Researcher: The surface this minibinder covers combines a helical patch, neighbouring strands and a proline-rich loop, with several lysines among them. It belongs to an HxlR family transcriptional regulator from Bacteroidota.

The target sequence is: MKKIVNEDTDCPIKRTLDIIGGKWKLRLISQIGKETRRYGELKKLIPEISEKMLIQELKSLVAFGIVKKKSFKEIPPRVEYTLSEKGFEVLPIIEIMKEFGKAN

The 79-residue starting binder is: GEKEKQKMRKLLLKALSKYIKEAKEKIKKAKKDKEEIKYLLNVFQKSKKYAEENDLSLESYENFGAAFFVAYQDMKELQ

A model of the two together, with the target as the first chain:
Amino acid sequence: MKKIVNEDTDCPIKRTLDIIGGKWKLRLISQIGKETRRYGELKKLIPEISEKMLIQELKSLVAFGIVKKKSFKEIPPRVEYTLSEKGFEVLPIIEIMKEFGKAN
Amino acid sequence: GEKEKQKMRKLLLKALSKYIKEAKEKIKKAKKDKEEIKYLLNVFQKSKKYAEENDLSLESYENFGAAFFVAYQDMKELQ
């Protein structure tokens, strides 16, 4: 399919960006992948993200139903992040973006 | 090393002291989530006492710091 330069299709692209756009969300989705991740693990996997931004990005992904948050009442408290079924749908998109990034 | 471990221990204790203070203040103004805030206060207090009384690994101090930071952020959302 040829991409039309002047096509006004920004509604579905805008919706996608509203959900997974920005500097960090796709990297977070990728680092979660098929794994169960804790906050500290994600911070270590993306060390350049600030603690404030990491919390904000995870909250957004949870609110959009991309990431699931599970809290365990233990000492110390444990919080785990996984991808939802909807979140797994993003992984093939990320793979295409990675291929573009490698070439450019 | 031992210097890095002790630095992380001090940071953890300082953070827990802050979280305890803020939990106590938040309990005074709590509406519907008071019992959850009280639970977190108890967790922070017990954890601080445990860290004061024990010498943990560097990894443990880092993992505790991360876990309590998340719990603190969750507490701030309670009403």
């Amino acid at each position: 399919m040829k991409k039309i330069v002047n096509e006004d299709t920004d509604c579905p692209i805008k919706r996608t960006l509203d959900i997974i756009g920005g500097k960090w969300k796709l990297r977070l989705i990728s680092q979660i992948g098929k794994e169960t991740r804790r906050y500290g693990e994600l911070k270590k996997l993306i060390p350049e993200i600030s603690e404030k931004m990491l919390i904000q990005e995870l909250k957004s992904l949870v609110a959009f139903g991309i990431v699931k948050k599970k809290s365990f009442k233990e000492i110390p408290p444990r919080v785990e992040y996984t991808l939802s079924e909807k979140g797994f749908e993003v992984l093939p998109i990320i793979e295409i973006m990675k291929e573009f990034g490698k070439a450019n | 090393g031992e210097k890095e471990k002790q630095k992380m221990r001090k940071l953890l204790l300082k953070a827990l002291s802050k979280y305890i203070k803020e939990a106590k203040e938040k309990i005074k103004k709590a509406k519907k989530d008071k019992e959850e805030i009280k639970y977190l206060l108890n967790v922070f207090q017990k954890s601080k006492k445990y860290a004061e009384e024990n010498d943990l690994s560097l990894e443990s101090y880092e993992n505790f710091g991360a876990a309590f930071f998340v719990a603190y952020q969750d507490m701030k959302e309670l009403q």

How are its mutants judged?

Modeller: Each is compared with the running best, initially the starting binder. All structures and outcomes come from computation, and none is measured by experiment.

Researcher: In the binder's third helix, E77 forms a salt bridge with target K59. What does E77I do?

Modeller: It is predicted to be very damaging, and the mutant has no reliable placement on the target. Isoleucine cannot pair with the lysine's positive charge, which probably explains the loss.

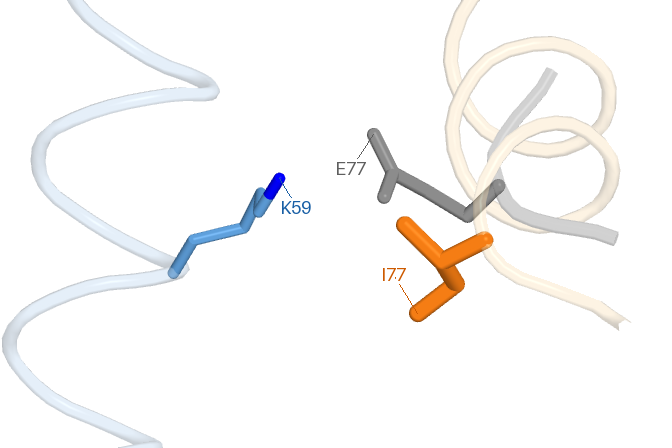
E77I is shown with target K59, with the old side chain gray, the new one orange and target residues blue. Dashes in these pictures mark polar contacts in a single prediction; the discussion ignores those that don't recur across predictions.

Researcher: Nearby, binder D74 pairs with target K69. What about D74H?

Modeller: This is predicted to weaken binding sharply, and no dependable bound arrangement emerges. Histidine is bulkier and mostly neutral, so it is likely a poor partner for lysine.

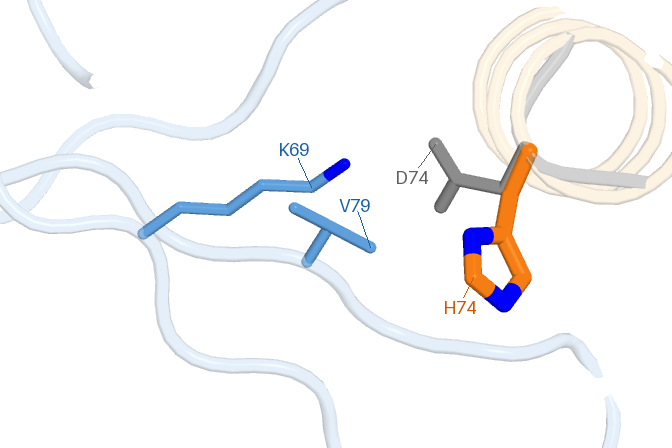
D74H is overlaid on the earlier design's pose, with target K69 and V79.

Researcher: Binder A66 rests against target Y39. How does A66N fare?

Modeller: It is predicted to be advantageous and joins the running best. Asparagine keeps the contact with target Y39, reaches G40 and hydrogen bonds to K43. A small polar side chain seems to make use of a partner that alanine cannot engage.

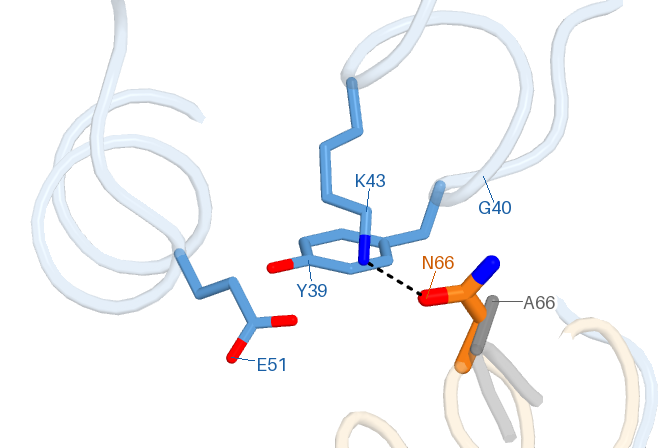
A66N is shown with target Y39, G40, K43 and E51.

Researcher: Suppose N66D, Q73K and D74E come together. Binder N66 has those contacts, Q73 lies against target I55, and D74 pairs with target K69.

Modeller: The combination is predicted to be severely damaging, with no trustworthy complex to inspect. The longer glutamate may misplace the charge at position 74, or the added lysine may suit this lysine-rich surface poorly, but the effects cannot be separated here.

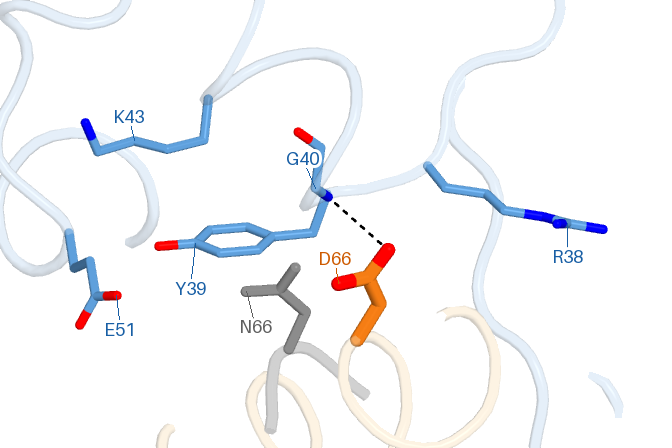
N66D is shown with target R38, Y39, G40, K43 and E51.

Researcher: Binder A71 touches P77 in the target loop. What happens with A71F?

Modeller: It is predicted to be tolerated, with no clear gain, so alanine stays. The ring contacts target S71, K73, P77 and V79. Binder K46 and Y50 pick up target I75 and P76 respectively, while binder F68 loses P76. The contacts alone do not explain why the broader packing brings no benefit.

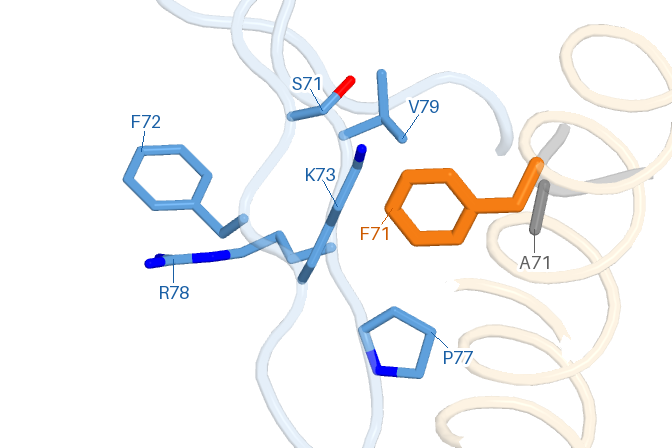
A71F is shown with target S71, F72, K73, P77, R78 and V79.

Researcher: And F64I, where the binder's phenylalanine sits against target P76?

Modeller: Predicted binding is essentially unchanged, and the running best keeps F64. Isoleucine only grazes P76, suggesting that close packing here contributes little.

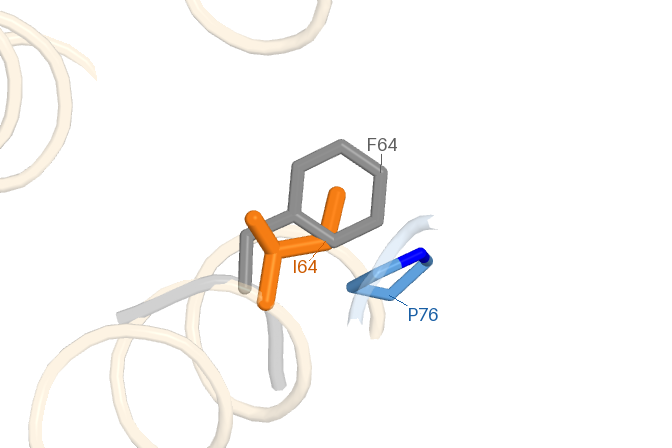
F64I is shown beside target P76.

Researcher: The binder has its own Y39, in the second helix, lying against target K73. What does Y39E do?

Modeller: It is predicted to weaken binding. Although the charges are complementary, glutamate hardly reaches K73 in this mutant. It apparently gives up the ring's packing without gaining a salt bridge in return.

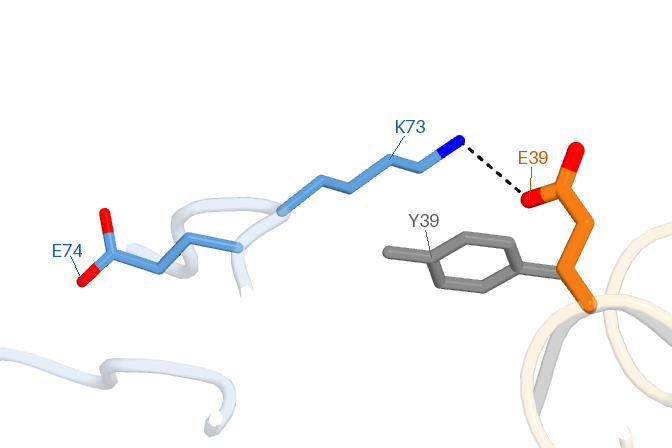
Binder Y39E is shown with target K73 and E74.

Researcher: Consider E36D, V70I and D74A together. Binder E36, in the second helix, pairs with target K73, V70 touches target Y39 and V79, and D74 pairs with target K69.

Modeller: This mutant is predicted to be highly damaging and cannot be positioned with confidence. Losing the aspartate at 74 is a plausible cause, given D74H, though the shorter acid at 36 or the extra bulk at 70 could contribute.

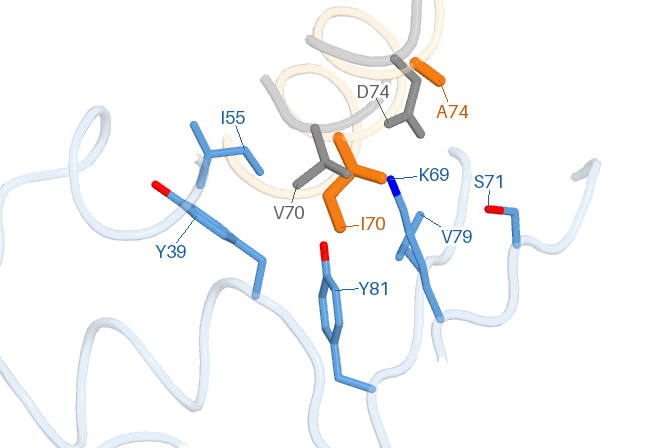
V70I and D74A are overlaid on the earlier design's pose, with target Y39, I55, K69, S71, V79 and Y81.

Researcher: What if D74Y alone replaces that partner of target K69?

Modeller: Binding is predicted to weaken greatly, again without a credible pose. Tyrosine, like histidine, puts a ring where a compact negative charge was, so the lost salt bridge is the likely common factor.

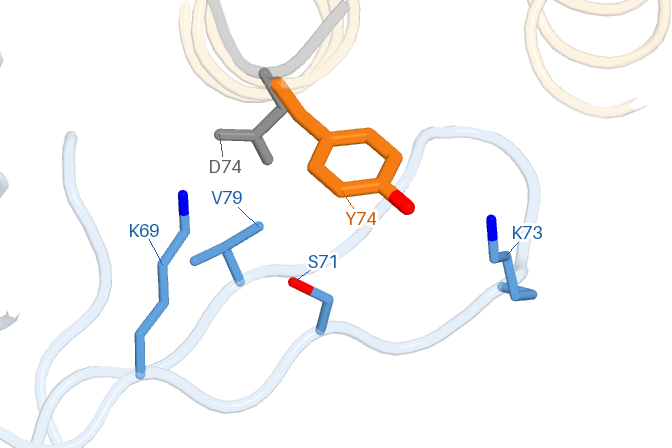
D74Y is overlaid on the earlier design's pose, with target K69, S71, K73 and V79.

Researcher: Binder F68 covers target P76 and P77. How does F68I compare?

Modeller: It is predicted to be tolerated, leaving the running best as it is. Isoleucine retains only P77, while binder K46 gains target I75 and binder Y50 gains I75 and P76. These second-helix contacts may compensate for the missing ring.

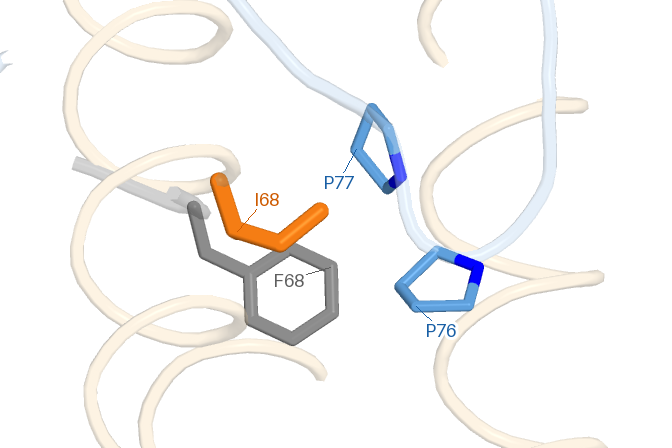
F68I is shown with target P76 and P77.

Researcher: What about F64Y, N66V and E77Q? On the target, F64 meets P76, N66 meets Y39, G40 and K43, and E77 pairs with K59.

Modeller: Together they are predicted to weaken binding drastically, and the bound geometry is uncertain. Valine cannot make asparagine's hydrogen bond, and glutamine lacks glutamate's charge. The latter echoes E77I, but no single substitution can be blamed.

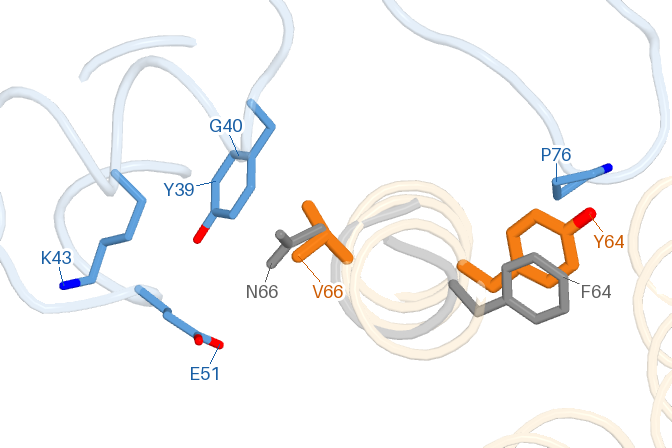
N66V and F64Y are shown with target Y39, G40, K43, E51 and P76.

Researcher: Take Y39K, F64I and N66D. Binder Y39 leans on target K73, F64 on target P76, and N66 on the patch around target K43.

Modeller: That set is predicted to be damaging. Binder K39 finds no stable contact, I64 touches target P76, and D66 touches target Y39 and forms a salt bridge with K43. Binder K46 also gains target I75. I suspect position 39, where a packing ring gives way to a positive charge near target K73.

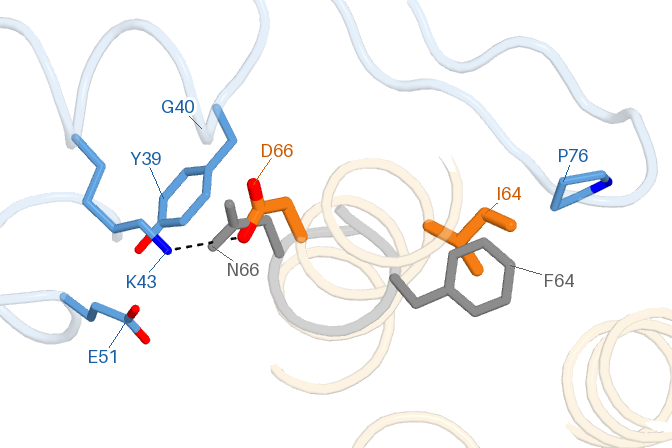
N66D and F64I are shown with target Y39, G40, K43, E51 and P76.

Researcher: And N66D by itself, replacing the asparagine that hydrogen bonds to target K43?

Modeller: It is predicted to be neutral, so N66 stays. Aspartate still touches target Y39 and G40 and makes a salt bridge with K43, but repulsion from nearby target E51 may cancel the benefit. This suggests that the two combinations containing N66D owe their losses mainly to their other substitutions.

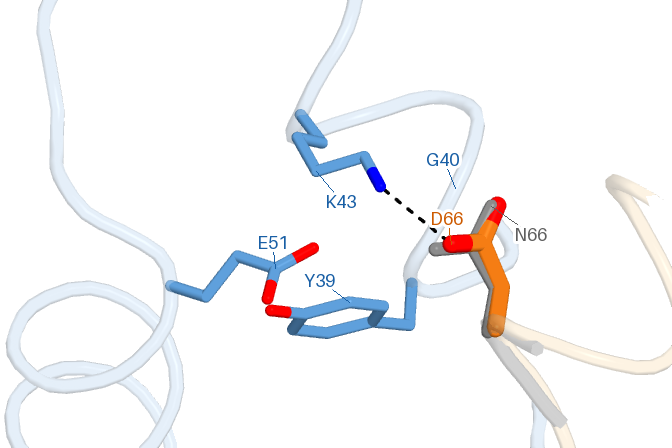
N66D is shown with target Y39, G40, K43 and E51.

Researcher: What does Y39W do to the binder's tyrosine contact with target K73?

Modeller: It is predicted to strengthen binding, and the running best now carries W39 with N66. Tryptophan lies against the same lysine. There is no new partner to explain the gain, though the larger ring may cover the lysine's hydrocarbon chain better.

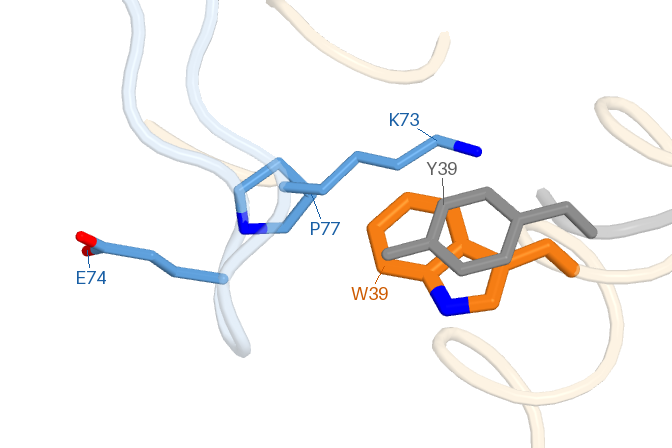
Binder Y39W is shown with target K73, E74 and P77.

Researcher: From there, what about W39E, F68V and A71F? Binder W39 touches target K73, F68 both loop prolines, and A71 target P77.

Modeller: The trio is predicted to be strongly advantageous, and all three enter the running best. E39 now forms a salt bridge with target K73, V68 keeps target P77, and F71 spans target S71, K73, P77 and V79. Binder V43 trades target I75 for K73, while binder K46 and Y50 gain I75.

In the earlier background, glutamate at 39 is predicted to be damaging and A71F merely tolerated, so the substitutions probably cooperate. Perhaps shrinking 68 while enlarging 71 seats the loop so that K73 can reach the glutamate. None earns the credit alone.

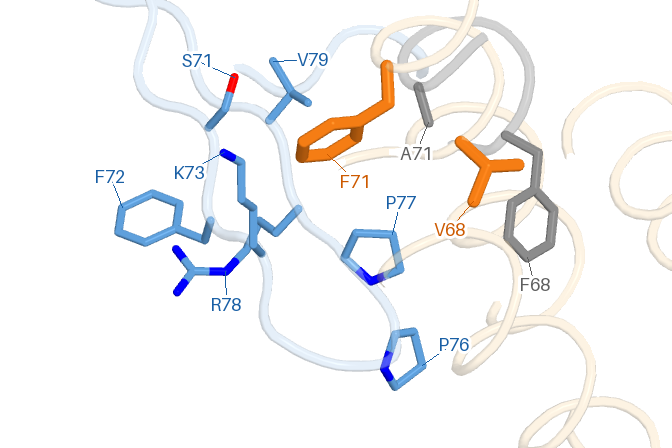
A71F and F68V are shown with target S71, F72, K73, P76, P77, R78 and V79.

Researcher: Binder N63, in the third helix, only brushes target R38. What comes of N63Y?

Modeller: It is predicted to be tolerated without improvement and is not carried forward. Tyrosine lies against target R38, G40 and E41, but a ring may gain little on such a polar patch.

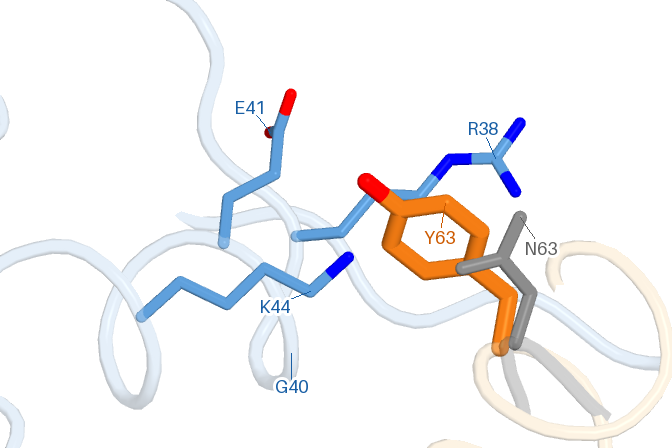
N63Y is shown with target R38, G40, E41 and K44.

Researcher: How do Y50E, F69Q and D74R fare together? Binder Y50 covers target I75 and P76, F69 meets target Y39, E51 and I55, and D74 pairs with target K69.

Modeller: They are predicted to weaken binding severely, leaving no convincing docked structure. Arginine would face a like charge on K69, and two aromatic contacts are replaced by polar side chains. Any of these could contribute.

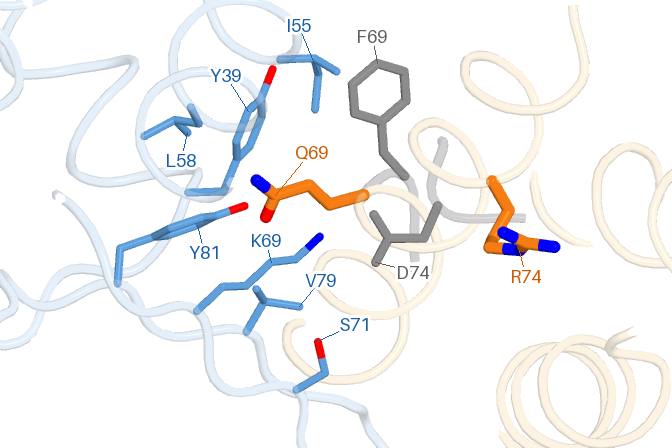
F69Q and D74R are overlaid on the earlier design's pose, with target Y39, I55, L58, K69, S71, V79 and Y81.

Researcher: Binder V70 sits against target Y39 and V79. What is the effect of V70Q?

Modeller: It is predicted to be damaging, so valine stays. Glutamine keeps both contacts and adds a hydrogen bond to target Y81, but binder N66 loses target G40. The bond may not repay the cost of fitting a longer, polar side chain into a hydrophobic spot.

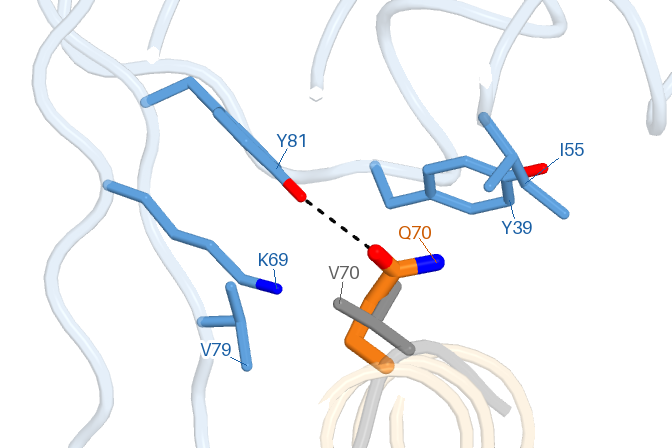
V70Q is shown with target Y39, I55, K69, V79 and Y81.

Researcher: Which design ranks highest overall?

Modeller: The one carrying Y39E, A66N, F68V and A71F relative to the start. It is predicted to bind far better than the starting binder, with a confidently modelled interface.

Its sequence is: GEKEKQKMRKLLLKALSKYIKEAKEKIKKAKKDKEEIKELLNVFQKSKKYAEENDLSLESYENFGNAVFVFYQDMKELQ

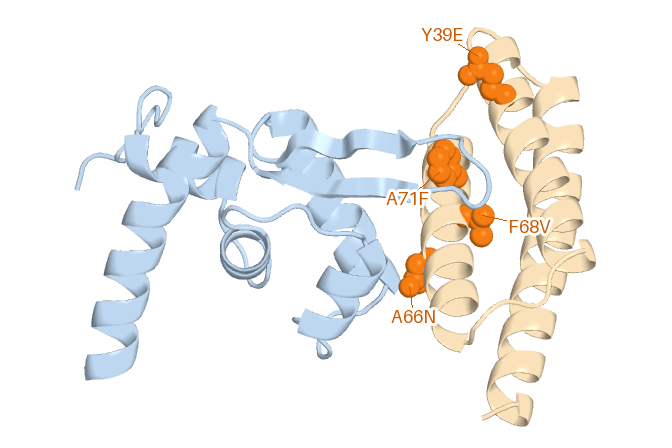
The whole final complex is shown with the target pale blue, the binder pale orange and side chains that differ from the start as orange spheres.

Researcher: So what does this target want from a binder?

Modeller: The predictions favor acids facing its lysines, above all binder D74 opposite target K69 and binder E77 opposite target K59. Every mutant that alters either fares much worse. At the target's helical patch, they favor asparagine or aspartate at binder 66 to engage K43, with compact, hydrophobic V70 nearby. Binder F69 and Q73 also pack there, though neither is varied alone.

Around the target loop, the favored arrangement is binder E39, V68 and F71 as a set, supported by V43, K46 and Y50. Without the changes at 68 and 71, an aromatic residue does better at 39. Binder positions 63 and 64 appear more permissive. The predictions argue against removing the two key acids, putting positive charges opposite target lysines, or trading hydrophobic fit at 70 for a hydrogen bond.